The target was pyridoxamine 5'-phosphate oxidase from Microbacteriaceae.

Target sequence: MRHGWITTLRRDGSPRTSRVWFVESGGGIWLATAEANRKVADIRRDARSTFAIEGCHGAQAMTASIEPIDSELGVLASFKRDYDGWDAADSAVDGPRVLIRLTPASHVSL

Starting nanobody (VHH), numbered sequentially along the chain: QVQLVESGGGSVQAGGSLRLSCVASGDTSSIQVYGWFRQAPGKEREGVAALIILLGKTYYADSVKGRFTVSLDNAKNTVYLQMNSLKPEDTALYYCAASPEYDDDDLHPSDYDYWGQGTQVTVSA

All structures and outcomes described here were computed from models of the interface, and none was measured.

The first variant changed the binder's Y to H at position 112, in CDR3, where the tyrosine grazed target R11 and R38. Computed binding went down, and the starting design was kept. The variant could not be placed reliably on the target. Such faint original contacts do not explain the loss, though the tyrosine may have supported the loop.

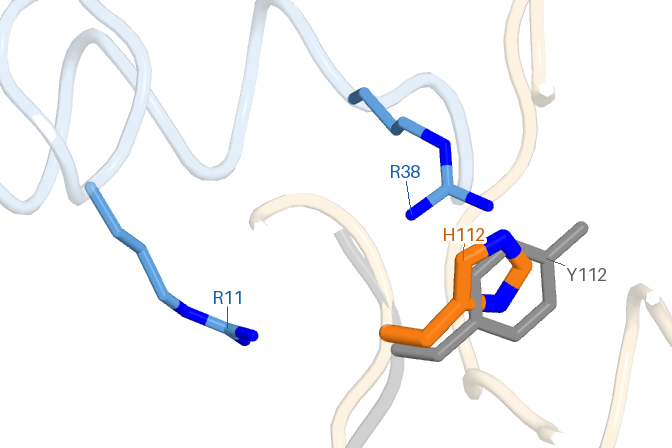
Y to H at position 112 near target R11 and R38, with the old side chain gray, the new one orange and target residues blue. These views use one predicted model apiece and draw its polar contacts as dashes; the description keeps to bonds found in a majority of the models.

Three mutations came together next: Q to L at position 32, Y to H at position 102 and H to W at position 108. Binder Q32, in CDR1, and Y102 both lay against target A36, the Y102 backbone hydrogen-bonded to the backbones of target A36 and R38, and H108 rested on target R10. The combination was predicted to be deleterious. No dependable arrangement of the complex emerged, and the loss could not be assigned to one mutation.

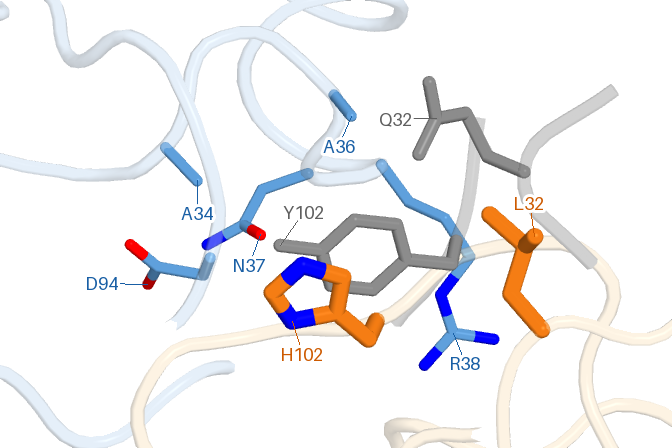
Y to H at position 102 and Q to L at position 32, with target A34, A36, N37, R38 and D94.

In CDR2, L to M at position 55 replaced a leucine that sat against target V93 and D94. Computed binding was essentially unchanged, and the leucine stayed. Methionine only brushed V93, suggesting that a snug fit here contributed little in the starting design.

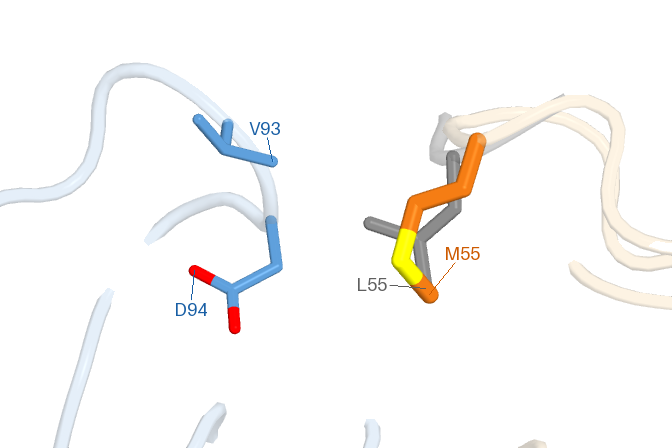
L to M at position 55, with target V93 and D94.

Another variant paired D to H at position 106 with H to W at position 108. Binder D106 had formed a salt bridge with target R38, while H108 contacted target R10. Computed binding fell, and the binder's placement became uncertain. Removing an acid beside an arginine may have hurt, as may the bulky tryptophan, but neither was tested alone.

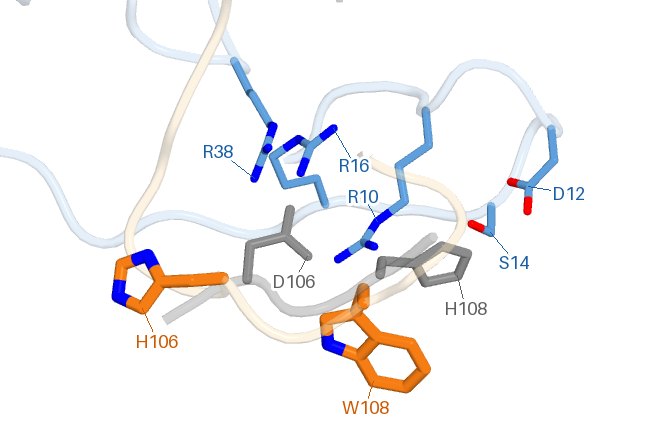
H to W at position 108 and D to H at position 106, with target R10, D12, S14, R16 and R38.

Y to F at position 102, D to N at position 106 and H to Y at position 108 were tried together. The original residues had met target A36 and R38, R38, and R10, respectively. This set was predicted to be deleterious and gave no trustworthy contacts. Asparagine keeps the shape of aspartate without its charge, so a lost salt bridge was one possible cause, alongside the two altered rings.

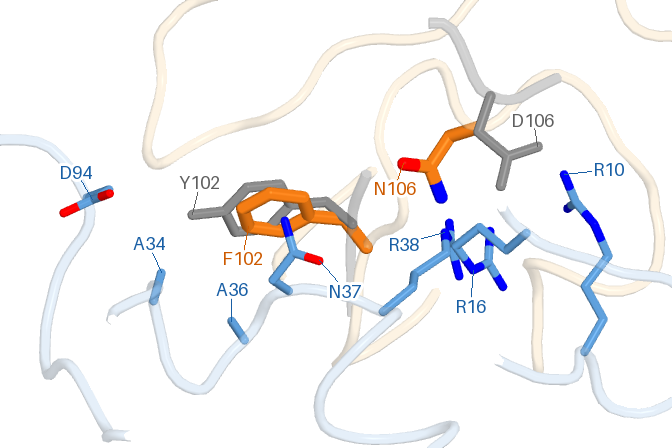
Y to F at position 102 and D to N at position 106, laid onto the earlier design's pose, with target R10, R16, A34, A36, N37, R38 and D94.

The next variant carried Y to I at position 102, D to S at position 103 and S to E at position 110. Binder Y102 had lain along target A36 and R38, D103 had formed a salt bridge with target R16 and leaned on R38, and S110 had touched target D12. Computed binding dropped, with no well-defined complex. Among other possibilities, the new glutamate may have been repelled by D12.

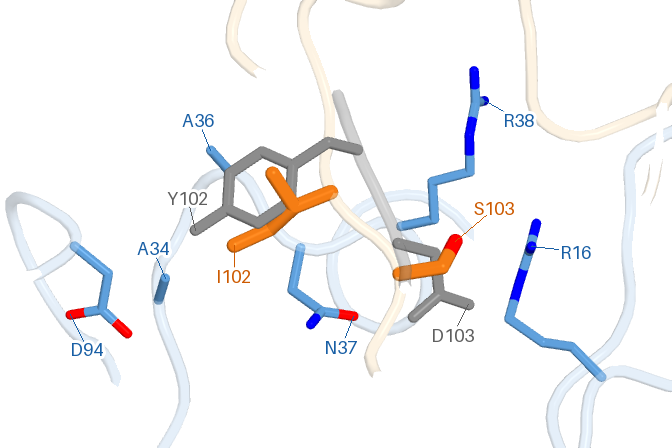
Y to I at position 102 and D to S at position 103, with target R16, A34, A36, N37, R38 and D94.

Y to R at position 112 was combined with D to E at position 113. The tyrosine had skimmed target R11 and R38, and the aspartate had made a salt bridge with R11. The pair was predicted to be deleterious, and its contacts were unresolved. A positive charge near two target arginines was plausibly unfavorable, although the longer acid could also have fitted poorly.

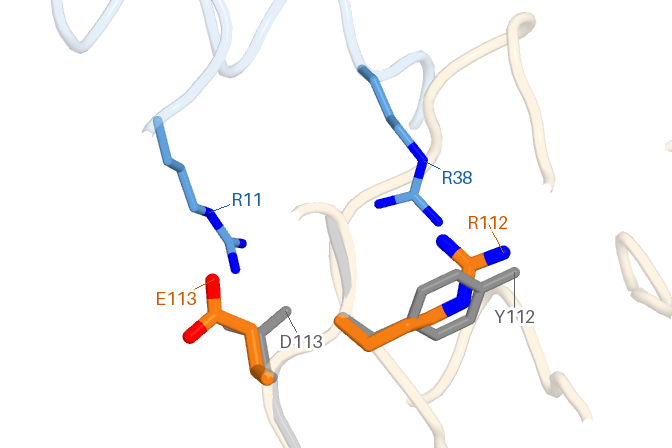
D to E at position 113 and Y to R at position 112, laid onto the earlier design's pose, with target R11 and R38.

Y to Q at position 102 and S to P at position 110 replaced the ring against target A36 and the serine against target D12. Computed binding went down, and the binder had no convincing placement. Either losing the ring or constraining the backbone with proline might have disturbed CDR3.

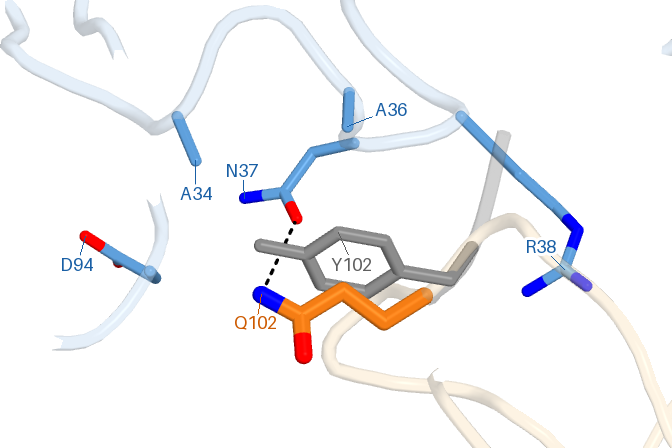
Y to Q at position 102, with target A34, A36, N37, R38 and D94.

A single mutation followed, D to W at position 111. This aspartate had formed salt bridges with target R10, R16 and R38, and also met R38 through packing and a backbone hydrogen bond. The mutation was predicted to be deleterious. Its contacts could not be established, but a large neutral ring probably suited this cluster of positive charges poorly.

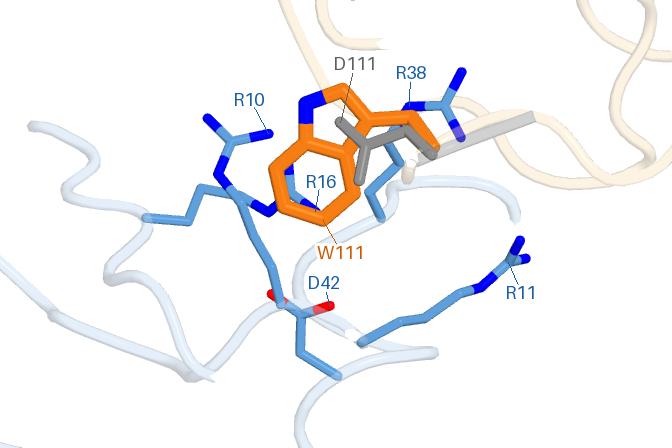
D to W at position 111, laid onto the earlier design's pose, with target R10, R11, R16, R38 and D42.

D to N at position 111 exchanged the same arginine-bound acid for an amide. Computed binding declined, leaving no reliable model of the complex. Because asparagine is nearly the same size as aspartate, the result pointed to a need for the negative charge.

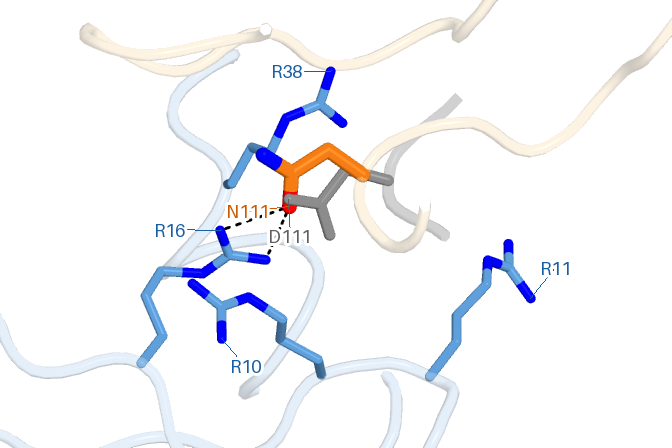
D to N at position 111, with target R10, R11, R16 and R38.

With D to T at position 103, the residue replaced was the acid that paired with target R16 and lay against R38. The change was predicted to be deleterious, and the binding geometry was uncertain. Threonine may have given up the salt bridge without supplying enough nonpolar contact in return.

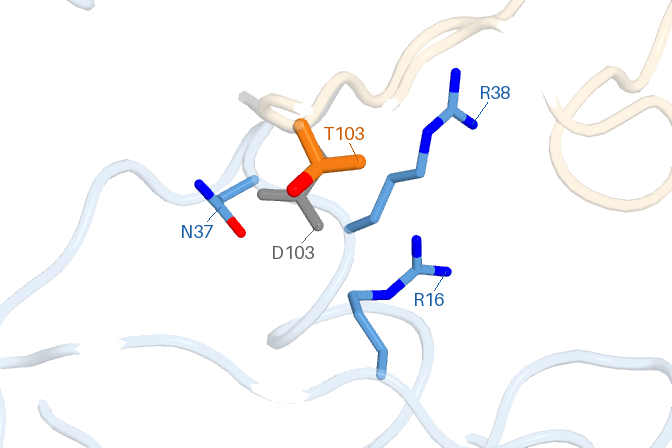
D to T at position 103, with target R16, N37 and R38.

D to E at position 111 lengthened the acid held among target R10, R16 and R38. Computed binding went down, so the starting sequence remained the best design so far. No credible placement was found. Charge alone seemed insufficient, and the site probably also required the shorter reach of aspartate.

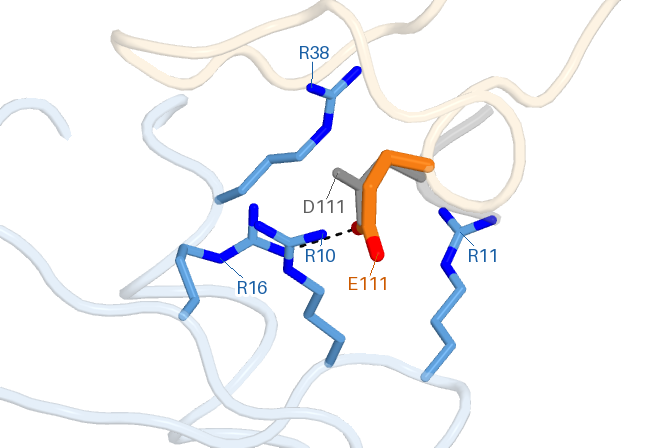
D to E at position 111, with target R10, R11, R16 and R38.

The next mutation was E to Y at position 101. The glutamate had formed a salt bridge with target R11, made a backbone hydrogen bond to R38 and rested against R38 and A41. Computed binding rose sharply, and this became the best design so far. Tyrosine kept the backbone bond and spread across target A36, N37, R38 and A41. Covering this surface with a broad ring was apparently worth more than the salt bridge.

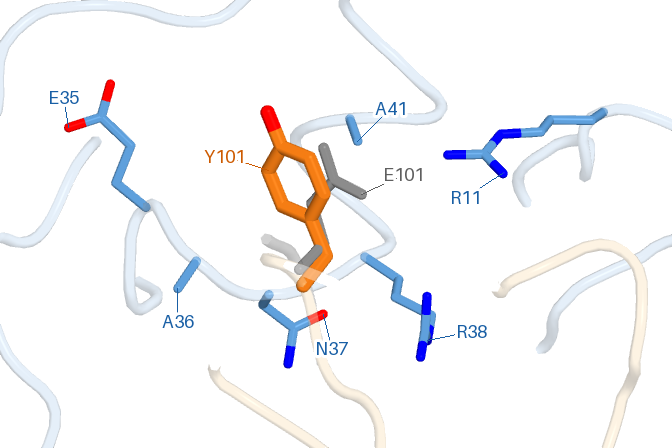
E to Y at position 101, with target R11, E35, A36, N37, R38 and A41.

On that background came P to L at position 100, Y to E at position 101 and D to K at position 105. Binder P100 had lightly touched target A36, Y101 had covered the patch from A36 to A41, and D105 had no persistent partner. The variant was predicted to be strongly deleterious and was set aside. Its contacts were undefined. Undoing the tyrosine probably explained much of the loss, though the other mutations may have added to it.

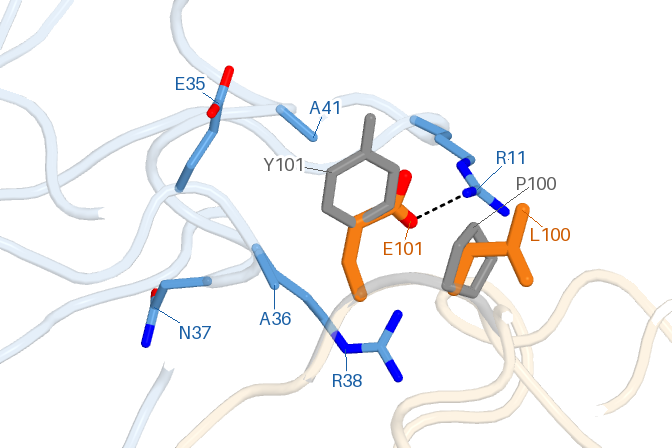
Y to E at position 101 and P to L at position 100, with target R11, E35, A36, N37, R38 and A41.

I to P at position 53, in CDR2, and P to V at position 109, in CDR3, changed residues that had no consistent contact with the target. Computed binding went up, and both were carried forward with Y101. Neither new residue engaged the target steadily, but binder H108 gained a hydrogen bond to target R10. Adding or removing a proline alters the shapes a loop can take, so the benefit may have been indirect. The share of each mutation was unknown.

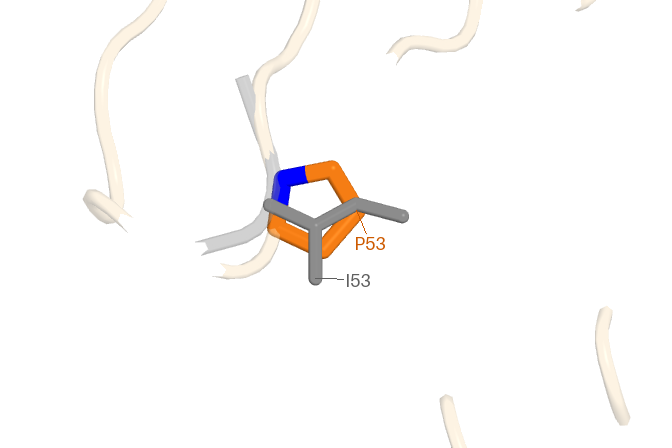
I to P at position 53, with no target residue close enough to be drawn.

A further variant combined Q to K at position 32, D to L at position 103 and S to K at position 110. Binder Q32 had touched target A36, D103 had engaged target R16 and R38, and S110 had sat against target D12. The set was predicted to be beneficial, and all three mutations entered the best design so far.

Binder K110 formed a salt bridge with target D12 and lay along R10, L103 kept contact with target R38 without the bridge to R16, and K32 only grazed target A36. Elsewhere, binder L55 settled against target V93, Y102 reached target D94, and D104 hydrogen-bonded to target S18. Binder L54 lost contact with target D94, while target R38 lost its backbone bond with Y101 and its salt bridge with D106. Pairing lysine with D12 was a plausible source of the gain, but no variant isolated it. The result did suggest that the acid at position 103 was dispensable in this setting.

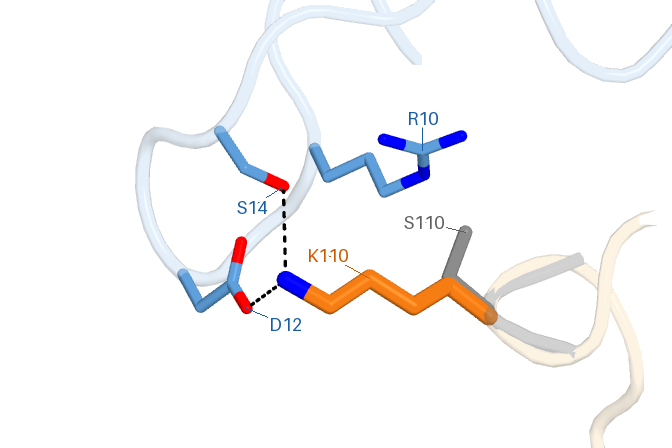
S to K at position 110, with the old binder laid onto the new pose, beside target R10, D12 and S14.

L to V at position 54, L to A at position 55 and D to S at position 111 were then made together. Both leucines had touched target V93, L54 only faintly, while D111 had held salt bridges to target R10 and R16 and a backbone hydrogen bond to R38. Computed binding fell steeply, and the complex was poorly defined. The earlier mutations at position 111 made the missing aspartate a likely cause, although the smaller CDR2 side chains may have contributed.

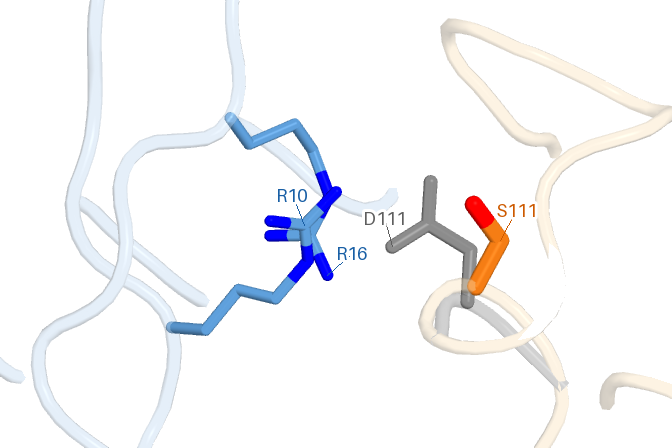
D to S at position 111, laid onto the earlier design's pose, with target R10 and R16.

Another set comprised L to V at position 55, S to D at position 99 and D to Y at position 113. Binder L55 had rested on target V93, S99 had hydrogen-bonded to target R38, and D113 by now formed its salt bridge with R38. These mutations were predicted to be strongly deleterious, with no reliable placement of the binder. Changing both of these R38 partners may have disrupted the polar network around it, even though an acid remained nearby.

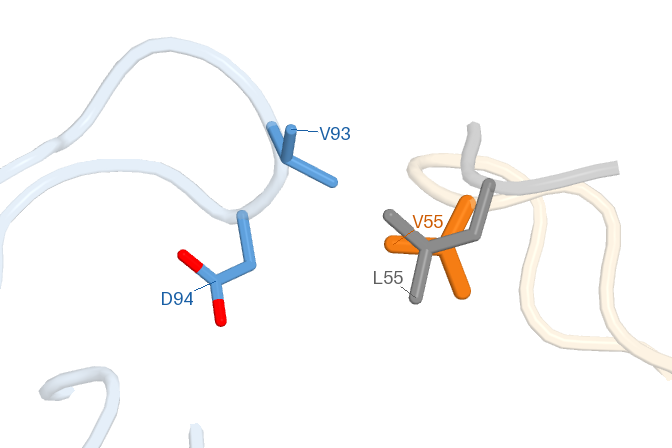
L to V at position 55, with target V93 and D94.

Y to F at position 101, Y to F at position 102 and L to I at position 103 altered consecutive CDR3 residues. Y101 had covered target A36, N37, R38 and A41, the Y102 side chain had met target A36 and D94, and L103 had leaned on target R38. Computed binding went down sharply. F101 retained only A36 and R38, and I103 scarcely reached R38. F102 kept its backbone bonds and added target A34 and N37, and binder H108 came to rest against target R10. Reduced contact at positions 101 and 103 may have outweighed those gains, but the mutations were not separated.

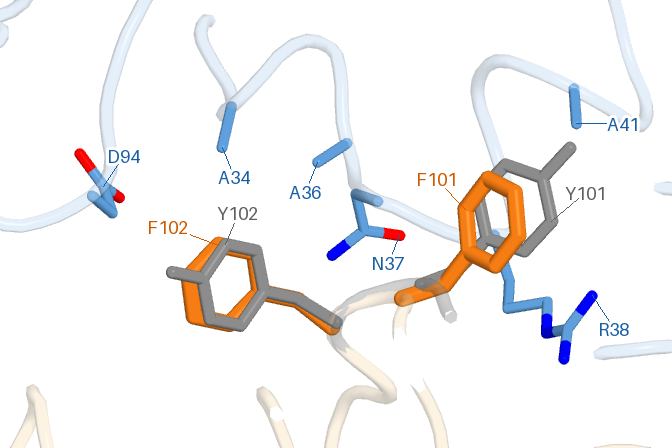
Y to F at positions 102 and 101, with target A34, A36, N37, R38, A41 and D94.

The best design overall carried Q to K at position 32, I to P at position 53, E to Y at position 101, D to L at position 103, P to V at position 109 and S to K at position 110. Its computed binding was far above that of the start, and its interface was predicted with moderate confidence.

Final sequence: QVQLVESGGGSVQAGGSLRLSCVASGDTSSIKVYGWFRQAPGKEREGVAALIPLLGKTYYADSVKGRFTVSLDNAKNTVYLQMNSLKPEDTALYYCAASPYYLDDDLHVKDYDYWGQGTQVTVSA

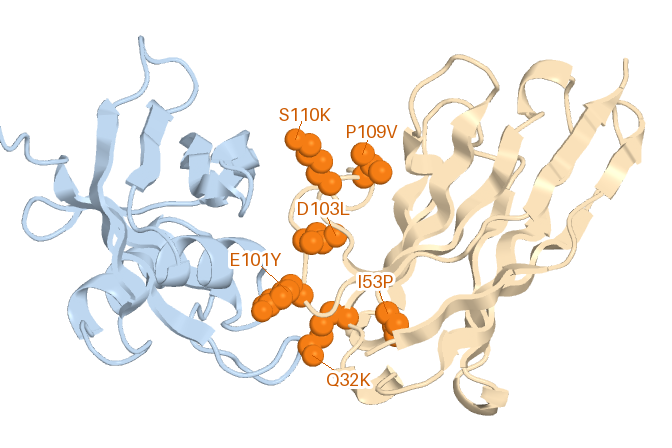
The whole final complex, with the target pale blue, the binder pale orange and side chains that differ from the start as orange spheres.

Against this target, the predictions favored a CDR3 that met the arginines with well-placed acids and covered the neighboring surface with aromatic rings. The clearest preferences were aspartate at binder position 111, facing target R10 and R16, and tyrosine at position 101, over target A36, N37, R38 and A41. Binder Y102 paired its backbone with target A36 and R38, and R38 was further surrounded by the small polar S99, the nonpolar L103 and the acidic D113. The favored design also matched binder K110 with target D12 and binder D104 with target K39, S18 and N37, and placed the hydrophobic L55 on target V93. Support for K32, P53, L103, V109 and K110 came only from combined mutations.

The predictions argued against neutralizing or enlarging binder D111, and against glutamate at position 101, threonine at 103 and histidine at 112. Every variant that replaced Y102, D106, H108 or D113 also lowered computed binding, though always alongside other mutations. Even chemically similar substitutions in this loop could carry a large predicted cost when combined.